# Minibinder mutations against a bacterial mobilisation domain-containing protein

Target, bacterial mobilisation domain-containing protein: MDKKNTVTIRLTDEQFGWLRALSRRSKRSQSEVMRSLIEHGTVRERITRENLDIIRKLIGESTNLNQLARRANAYGFYRVADECSTAVQQISQLIKQLKDDR

Starting binder: SKEEPARLFAETGKEAVKELKEVLRGMPPDEASKIAFQILEPYFRVLKAFLKEGVDIDKIVKEMFGDNMSDDLRELLERVLNE

Computed backbone of the complex, before any changes:
Amino acid sequence: MDKKNTVTIRLTDEQFGWLRALSRRSKRSQSEVMRSLIEHGTVRERITRENLDIIRKLIGESTNLNQLARRANAYGFYRVADECSTAVQQISQLIKQLKDDR
Amino acid sequence: SKEEPARLFAETGKEAVKELKEVLRGMPPDEASKIAFQILEPYFRVLKAFLKEGVDIDKIVKEMFGDNMSDDLRELLERVLNE
Repeated sequence: MDKKNTVTIRLTDEQFGWLRALSRRSKRSQSEVMRSLIEHGTVRERITRENLDIIRKLIGESTNLNQLARRANAYGFYRVADECSTAVQQISQLIKQLKDDR
Repeated sequence: SKEEPARLFAETGKEAVKELKEVLRGMPPDEASKIAFQILEPYFRVLKAFLKEGVDIDKIVKEMFGDNMSDDLRELLERVLNE
């Protein structure tokens, strides 16, 4: 019961409404709900500006590789075209990974 | 001819390396290397496909990286080419 520290925050109407709903459902005070969330919750890292820039450039590079795949097919470089398509799929997986920040 | 797709790939790869350097500037070196490897490995596999078709890839590599490819990237390229 030694609660010595005070933190003051402002919440949006949506955040406050959710806090009230949690309090009502759990039959706990808002303070008890907030303490439980601090004890058991986590804070996710935000997607960095660097990750967003990488994602944008990878999308552009996928477009370029698809164009190369079409050119390679037209010149009979079928293995090159297949590898370009594989590269596009690998870049899509990397974009997914960067969005999940894993 | 085989030269047109190879030239387009060299241009695409050069732009990818340039953009990668811009984004990775300021990152810790170990983290930057991991991201660089993930982005560049698919390009090295396309390069291998050109090599298997008889295209001289040394000019493409020089255009993409200049004369100073890092030891780590050179090792990755050699690994992909020898698979």

All structures and changes in binding described here are computed predictions, unconfirmed by measurement.

## Design 1: Glu15 to Arg

The starting binder is the first baseline. Its Glu15, in helix 1, only grazes target Glu61. With Arg here, predicted binding is essentially unchanged. Arg15 forms a salt bridge with target Glu61, but exposed ion pairs often gain little over contact with water. Glu15 stays.

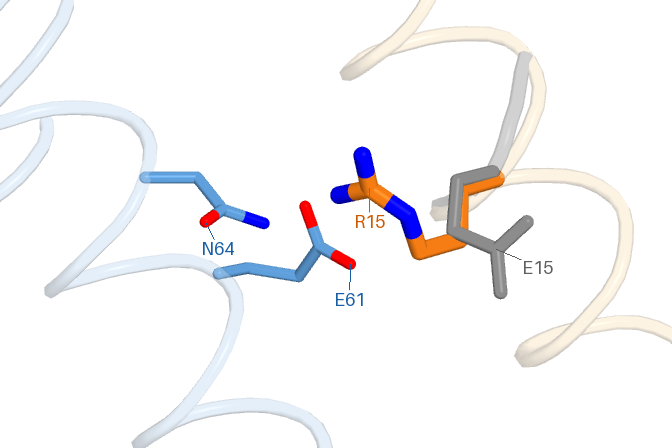
Glu15 to Arg near target Glu61 and Asn64, with the old side chain gray, the new one orange and target residues blue. These views use one predicted model apiece and draw its polar contacts as dashes; the discussion ignores those that don't recur across predictions.

## Design 2: Glu19 to Gln

Binder Glu19, in helix 1, lies against target Lys57 and near the like charge of target Glu61. The mutation is predicted to impair binding and is dropped. No reliable bound arrangement emerges. Gln may give up an attraction to the lysine without adding packing surface in return.

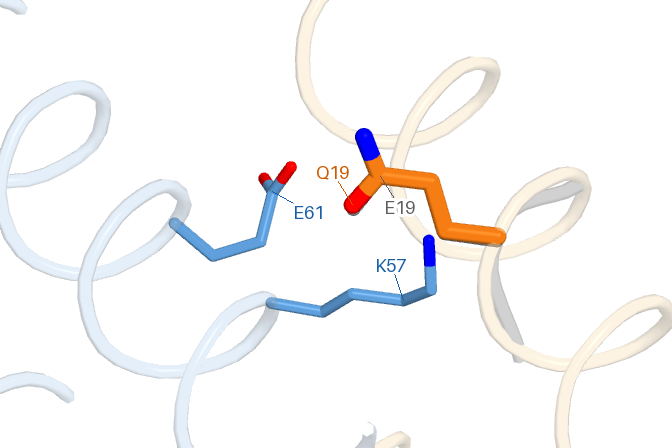
Glu19 to Gln beside target Lys57 and Glu61.

## Design 3: Gly13 to Val

Gly13, in the binder's helix 1, has no lasting contact with the target. The Val design is superior by the score and becomes the baseline. Val13 also stays clear of the target, while binder Glu53 gains contact with target Phe77 and binder Met27 leaves target Glu50. The benefit is probably indirect, perhaps from a stiffer helix or better packing within the binder.

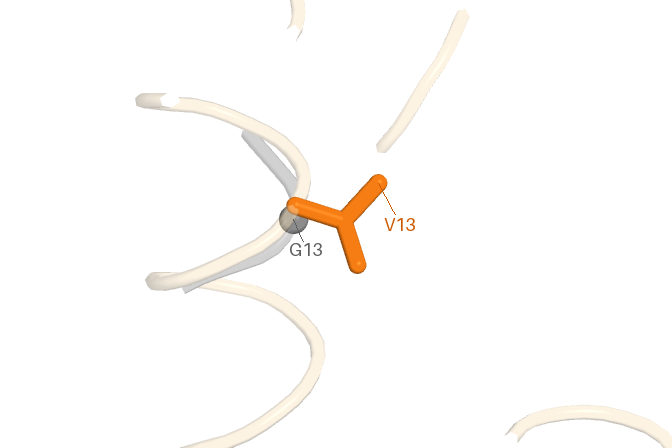
Gly13 to Val, with no target residue close enough to draw.

## Design 4: Ala16 to Met and Ile35 to Tyr

Binder Ala16, in helix 1, rests on target Glu61, while Ile35, in helix 2, has no consistent target contact in this baseline. The pair is computed to be favorable, and both mutations are carried forward.

Met16 still meets target Glu61, and Tyr35 reaches target Ile54 and Leu98. Binder Thr12, Met27 and Tyr43 pick up target Asn64, Glu50 and Ile91, respectively, while binder Val23 loses target Lys57. The larger side chains plausibly bury more nonpolar surface, though their contributions cannot be separated.

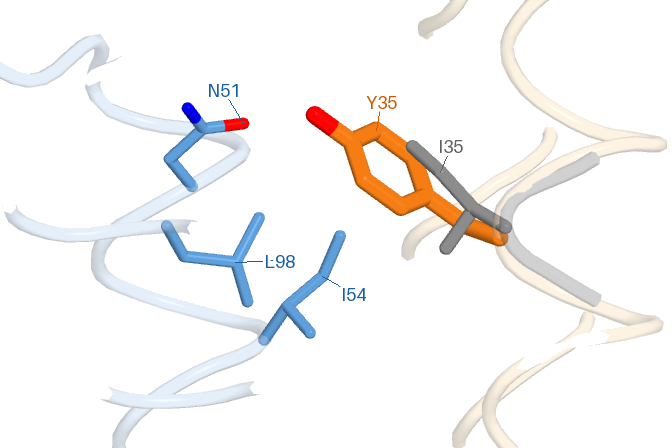
Ile35 to Tyr among target Asn51, Ile54 and Leu98.

## Design 5: Leu8 to Gln and Glu19 to Tyr

In helix 1, binder Leu8 touches target Leu68 and Arg71. Binder Glu19 now forms a salt bridge with target Lys57, still close to target Glu61. Together the mutations are predicted to improve binding, making this the new baseline.

Gln8 hydrogen-bonds to target Arg71. Tyr19 lies against target Ile54 and Lys57 and hydrogen-bonds to the Ile54 backbone. Binder Phe9, Met16 and Phe50 gain target Leu65, Lys57 and Leu68, respectively, while binder Glu4 lets go of target Arg71 and Tyr75. The ring's packing and the removal of an acid near target Glu61 may outweigh the lost salt bridges, but Gln8 could matter as much.

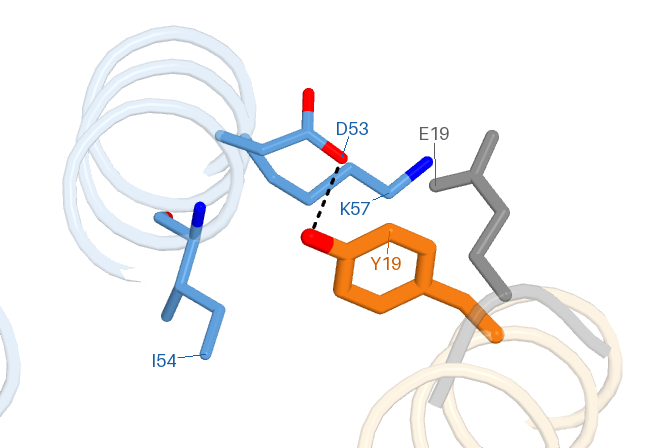
Glu19 to Tyr near target Asp53, Ile54 and Lys57, with the old binder laid onto the new pose.

## Design 6: Glu15 to Arg

In the current baseline, binder Glu15 makes no regular target contact. This time Arg is far inferior by the score and is rejected. The complex cannot be placed with confidence, so contacts offer no explanation. A mutation that is neutral in one background can be costly in another.

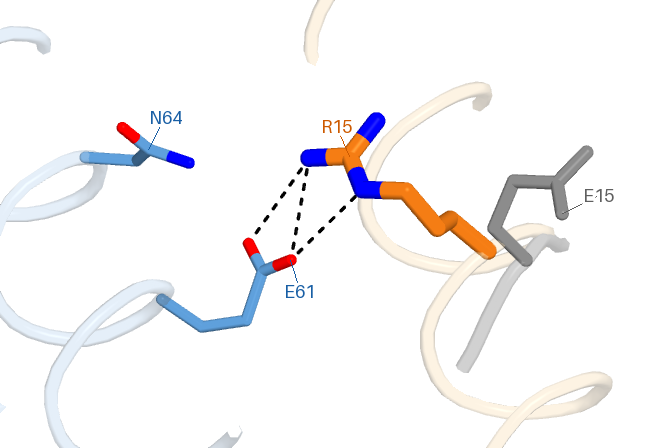
Glu15 to Arg, shown with target Glu61 and Asn64.

## Design 7: Gln38 to Met

Binder Gln38, in helix 2, sits against target Leu94. Met is about level by the score, so Gln stays. Met38 keeps that contact, and binder Tyr35 gains a hydrogen bond to target Asn51. The two similarly sized side chains seem to cover the leucine equally well.

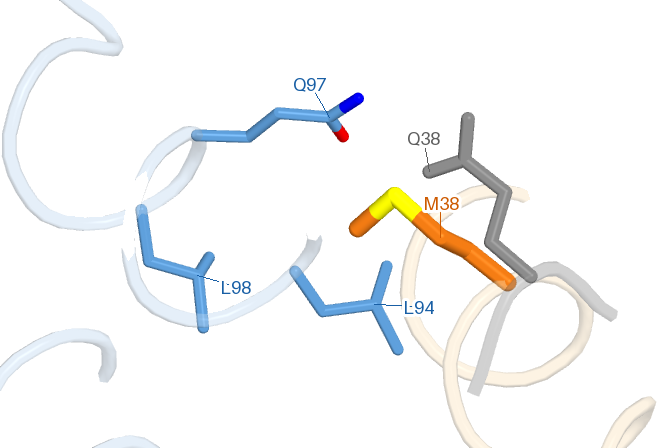
Gln38 to Met near target Leu94, Gln97 and Leu98.

## Design 8: Thr12 to Leu

Binder Thr12, in helix 1, just brushes target Glu61. Leu is computed to be strongly unfavorable and is discarded. It contacts target Asn64, and binder Tyr19 adds target Asp53. A bulkier, nonpolar side chain may suit this polar spot poorly, despite the added contacts.

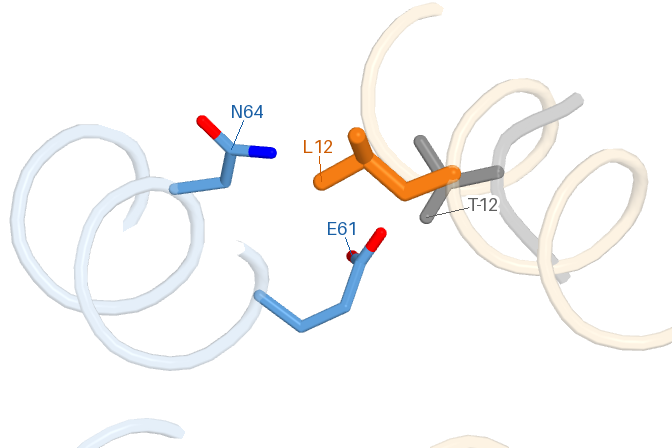
Thr12 to Leu beside target Glu61 and Asn64.

## Design 9: Thr12 to Leu and Glu15 to Arg

These binder positions lie a helical turn apart, with Thr12 skimming target Glu61 and Glu15 off the interface. The combination is predicted to impair binding severely, and the baseline stands. No dependable pose results. Each mutation is costly alone in this baseline, and neither rescues the other.

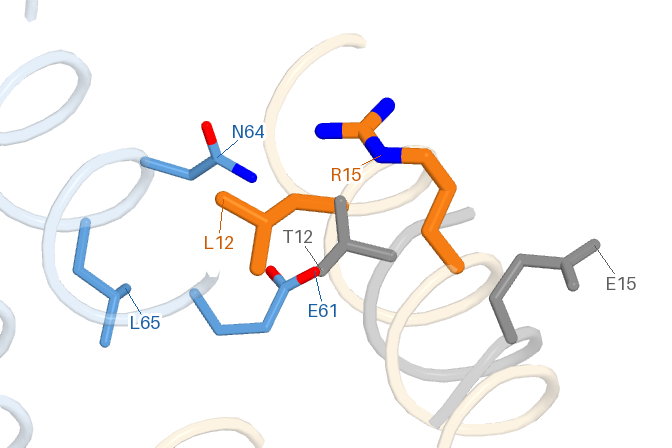
Thr12 to Leu and Glu15 to Arg near target Glu61, Asn64 and Leu65.

## Design 10: Arg7 to Gln and Glu31 to Asp

Neither binder Arg7, in helix 1, nor Glu31, in helix 2, holds a contact with the target. The design is far inferior by the score and is set aside.

The new residues also stay off the target. Binder Phe9 and Phe50 lose target Leu65 and Leu68, respectively, and binder Glu53 loses its hydrogen bond to the target Tyr78 backbone. Binder Glu4 gains a hydrogen bond to target Tyr75, and Tyr43 gains one to target Glu61 along with contact to target Leu65. These mixed shifts do not clearly explain the loss.

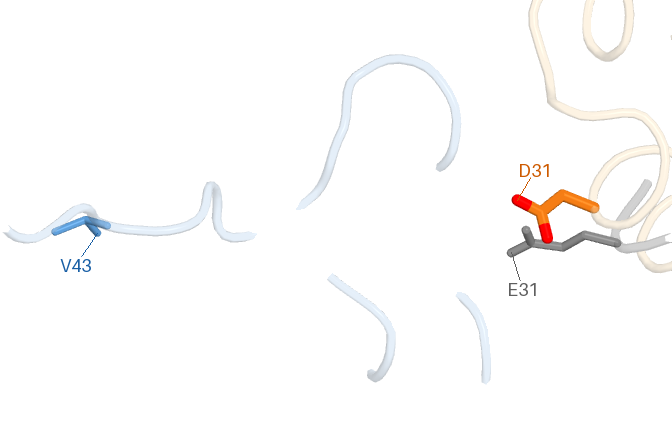
Glu31 to Asp, shown with target Val43.

## Design 11: Arg25 to Leu and Ala49 to Leu

Binder Arg25 is a loop residue without firm target contact, whereas Ala49, in helix 2, nestles against target Arg79, Val80 and Glu83. The pair is computed to be very unfavorable and is dropped. The binder's placement becomes uncertain. Leu49 may be too large for its site, although Leu25 could also be responsible.

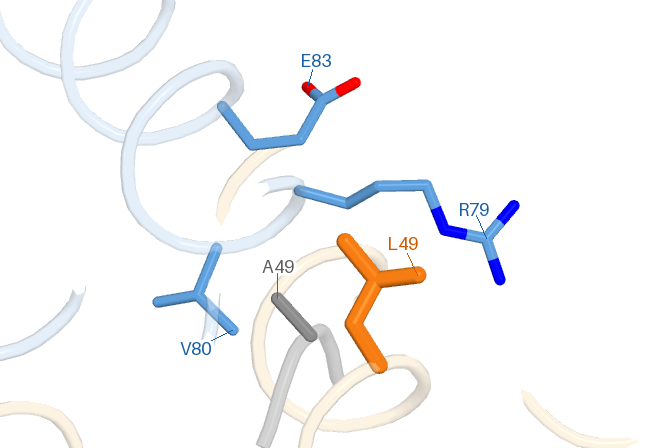
Ala49 to Leu by target Arg79, Val80 and Glu83.

## Design 12: Gly26 to Tyr and Tyr43 to Asn

Gly26, in a binder loop, lightly touches target Arg46, and Tyr43, in helix 2, spans target Glu61 and Ile91. A large loss of binding is predicted, so neither mutation is kept. No convincing complex forms in the model. Asn probably cannot fill the ring's space, and the loop may need glycine's flexibility.

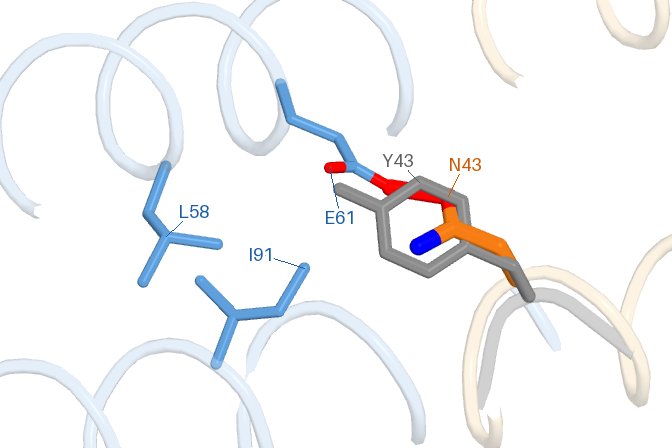
Tyr43 to Asn among target Leu58, Glu61 and Ile91.

## Design 13: Val46 to Arg and Phe50 to Arg

In helix 2, binder Val46 contacts target Glu83 and Cys84, and Phe50 sits among target Leu68, Phe77 and Val80. By the score, this design is greatly inferior, and it is rejected. Its bound position is unresolved. Forcing long, charged side chains into a largely nonpolar patch is a likely cause.

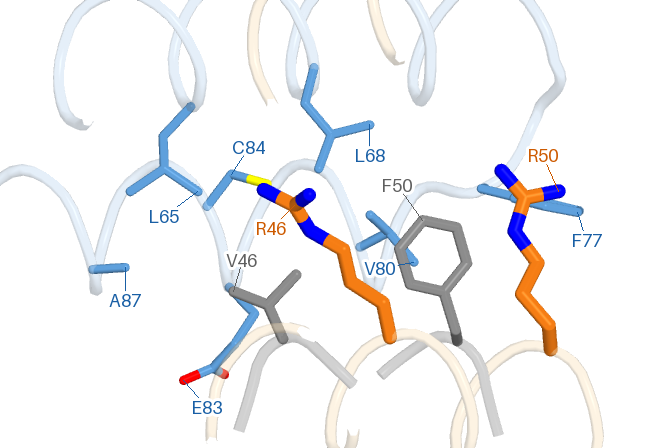
Val46 to Arg and Phe50 to Arg near target Leu68, Phe77, Val80, Glu83 and Cys84, with the variant laid onto the earlier design's pose.

## Design 14: Arg25 to Glu and Tyr43 to Trp

Binder Arg25 has no settled target partner, while Tyr43 lies on target Glu61 and Ile91. The mutations are predicted to impair binding sharply, leaving the baseline in place. There is no trustworthy pose. With the Asn design, this suggests a site sized for Tyr, but both designs also alter the binder's loop.

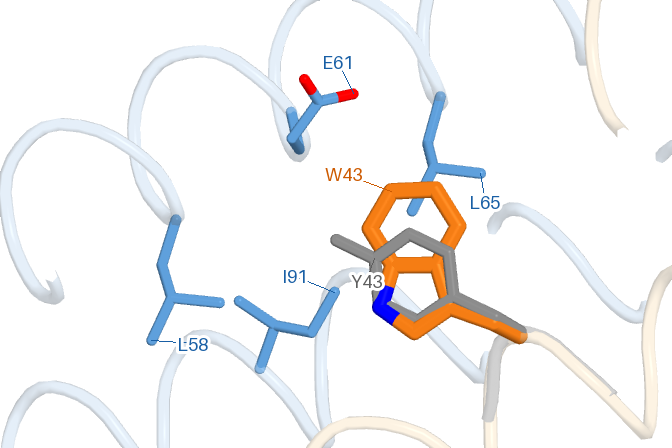
Tyr43 to Trp among target Leu58, Glu61, Leu65 and Ile91.

## Design 15: Arg45 to Tyr

Binder Arg45, in helix 2, leans on target Glu83. Tyr is computed to be unfavorable, so Arg remains. The ring still touches that glutamate, which suggests that the positive charge helps even without a defined salt bridge.

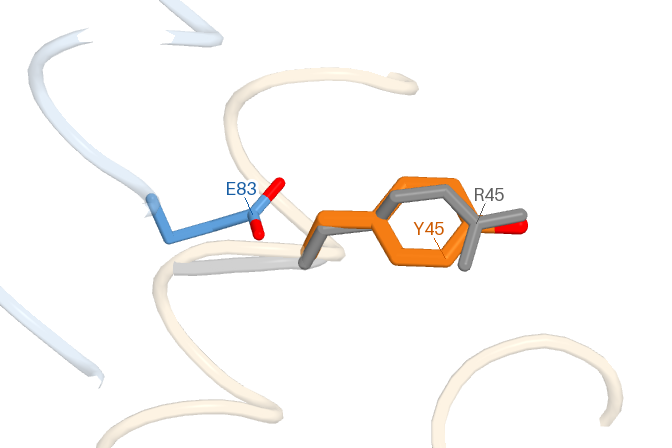
Arg45 to Tyr beside target Glu83.

## Design 16: Leu24 to Asn and Arg45 to Ile

Binder Leu24, in helix 1, makes no persistent target contact, and Arg45 adjoins target Glu83. The design is much inferior by the score and goes no further. The model finds no clear binding arrangement. Ile again removes the positive charge near the glutamate, and Asn24 may weaken the binder's own fold.

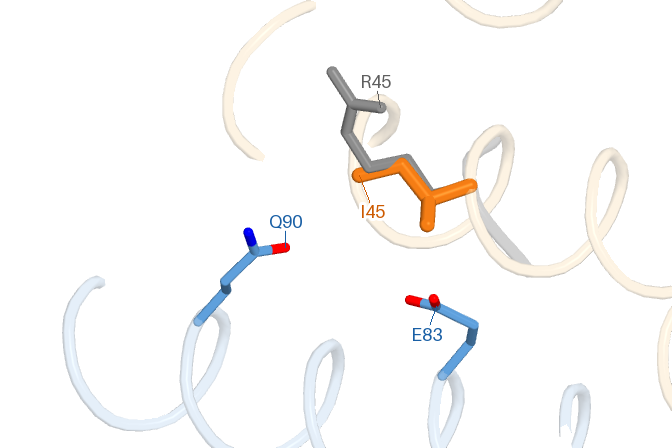
Arg45 to Ile near target Glu83 and Gln90.

## Design 17: Tyr19 to Glu and Glu53 to Asp

Binder Tyr19 covers target Ile54 and Lys57, hydrogen-bonding to the Ile54 backbone. Binder Glu53, ending helix 2, touches target Phe77, forms a salt bridge with target Arg79 and hydrogen-bonds to the target backbone at Tyr78 and Arg79. The pair is predicted to impair binding and is not retained.

Glu19 regains the salt bridge to target Lys57 but loses target Ile54. The shorter Asp53 adds a hydrogen bond to the target Val80 backbone but loses the salt bridge. Either loss could outweigh these gains and the new packing by binder Val23, Met27 and Ile39.

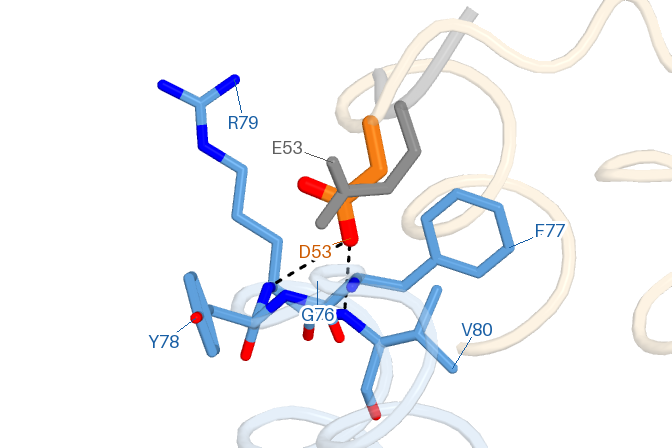
Glu53 to Asp beside target Phe77, Tyr78, Arg79 and Val80.

## Design 18: Val46 to Tyr

Binder Val46 fits against target Glu83 and Cys84. Tyr is computed to be highly unfavorable and is discarded. No credible pose remains. As may also be true of Arg, the side chain is probably too large for the gap between the helices.

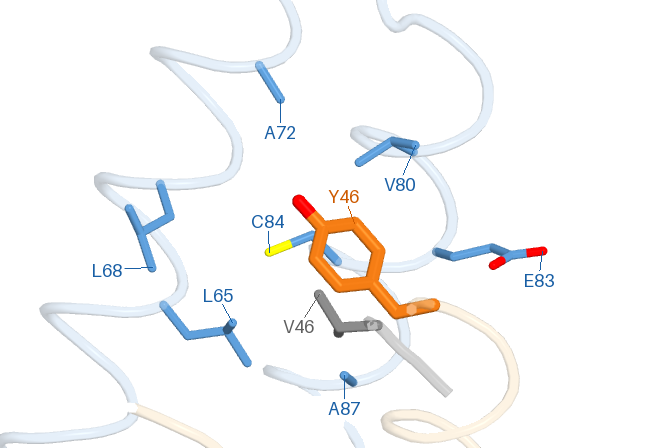
Val46 to Tyr surrounded by target Leu65, Leu68, Val80, Glu83, Cys84 and Ala87.

## Design 19: Phe9 to Trp and Gln38 to Tyr

Binder Phe9, in helix 1, contacts target Leu65 and Leu68, and Gln38 contacts target Leu94. This design is far inferior by the score and is dropped. Both new rings keep the same partners, so the contacts leave the result unexplained, though the extra bulk may strain the fit.

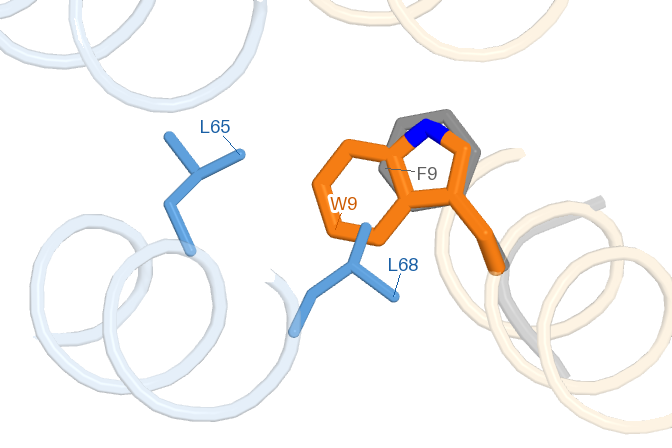
Phe9 to Trp against target Leu65 and Leu68.

## The final binder

Design 5 is the best overall, carrying Leu8 to Gln, Gly13 to Val, Ala16 to Met, Glu19 to Tyr and Ile35 to Tyr. It is far superior to the starting binder by the score, and its interface is predicted with confidence.

Final binder: SKEEPARQFAETVKEMVKYLKEVLRGMPPDEASKYAFQILEPYFRVLKAFLKEGVDIDKIVKEMFGDNMSDDLRELLERVLNE

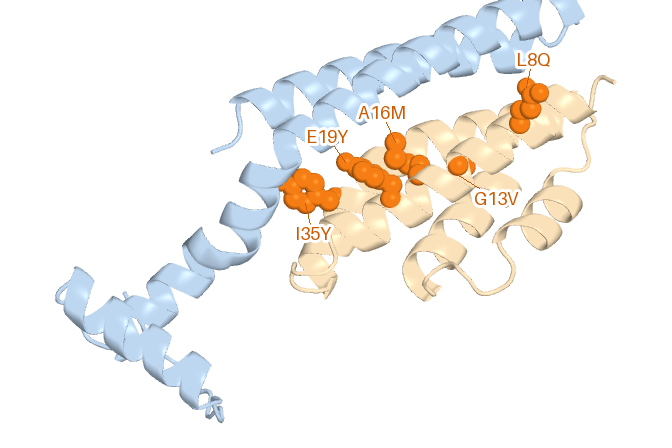
The whole final complex, with the target pale blue, the binder pale orange and side chains that differ from the start as orange spheres.

## What the target wants from a binder

The predictions favor two helices laying closely fitted side chains along the target's nonpolar surface. Binder Phe9 and Phe50 cover target Leu65, Leu68, Phe77 and Val80, and Tyr43 reaches target Glu61 and Ile91. Small residues at binder positions 46 and 49 suit the surface around target Val80, Glu83 and Cys84. Met16 and Tyr19 supply longer side chains over target Ile54, Lys57 and Glu61, and Gln or Met serves at binder position 38 against target Leu94.

The favored polar contacts pair binder Gln8 with target Arg71, Arg45 with target Glu83, and Glu53 with target Arg79 and the nearby backbone. Val13 helps without touching the target. Tyr35 arrives in a favorable pair but is not among the final model's steady contacts.

In the final background, the predictions argue against Leu12, Arg15, Tyr45 and Tyr46 in the binder. With less certainty, because these mutations come in pairs, they also disfavor extra bulk at binder positions 9 and 49, replacing Tyr43, and a charge at position 50.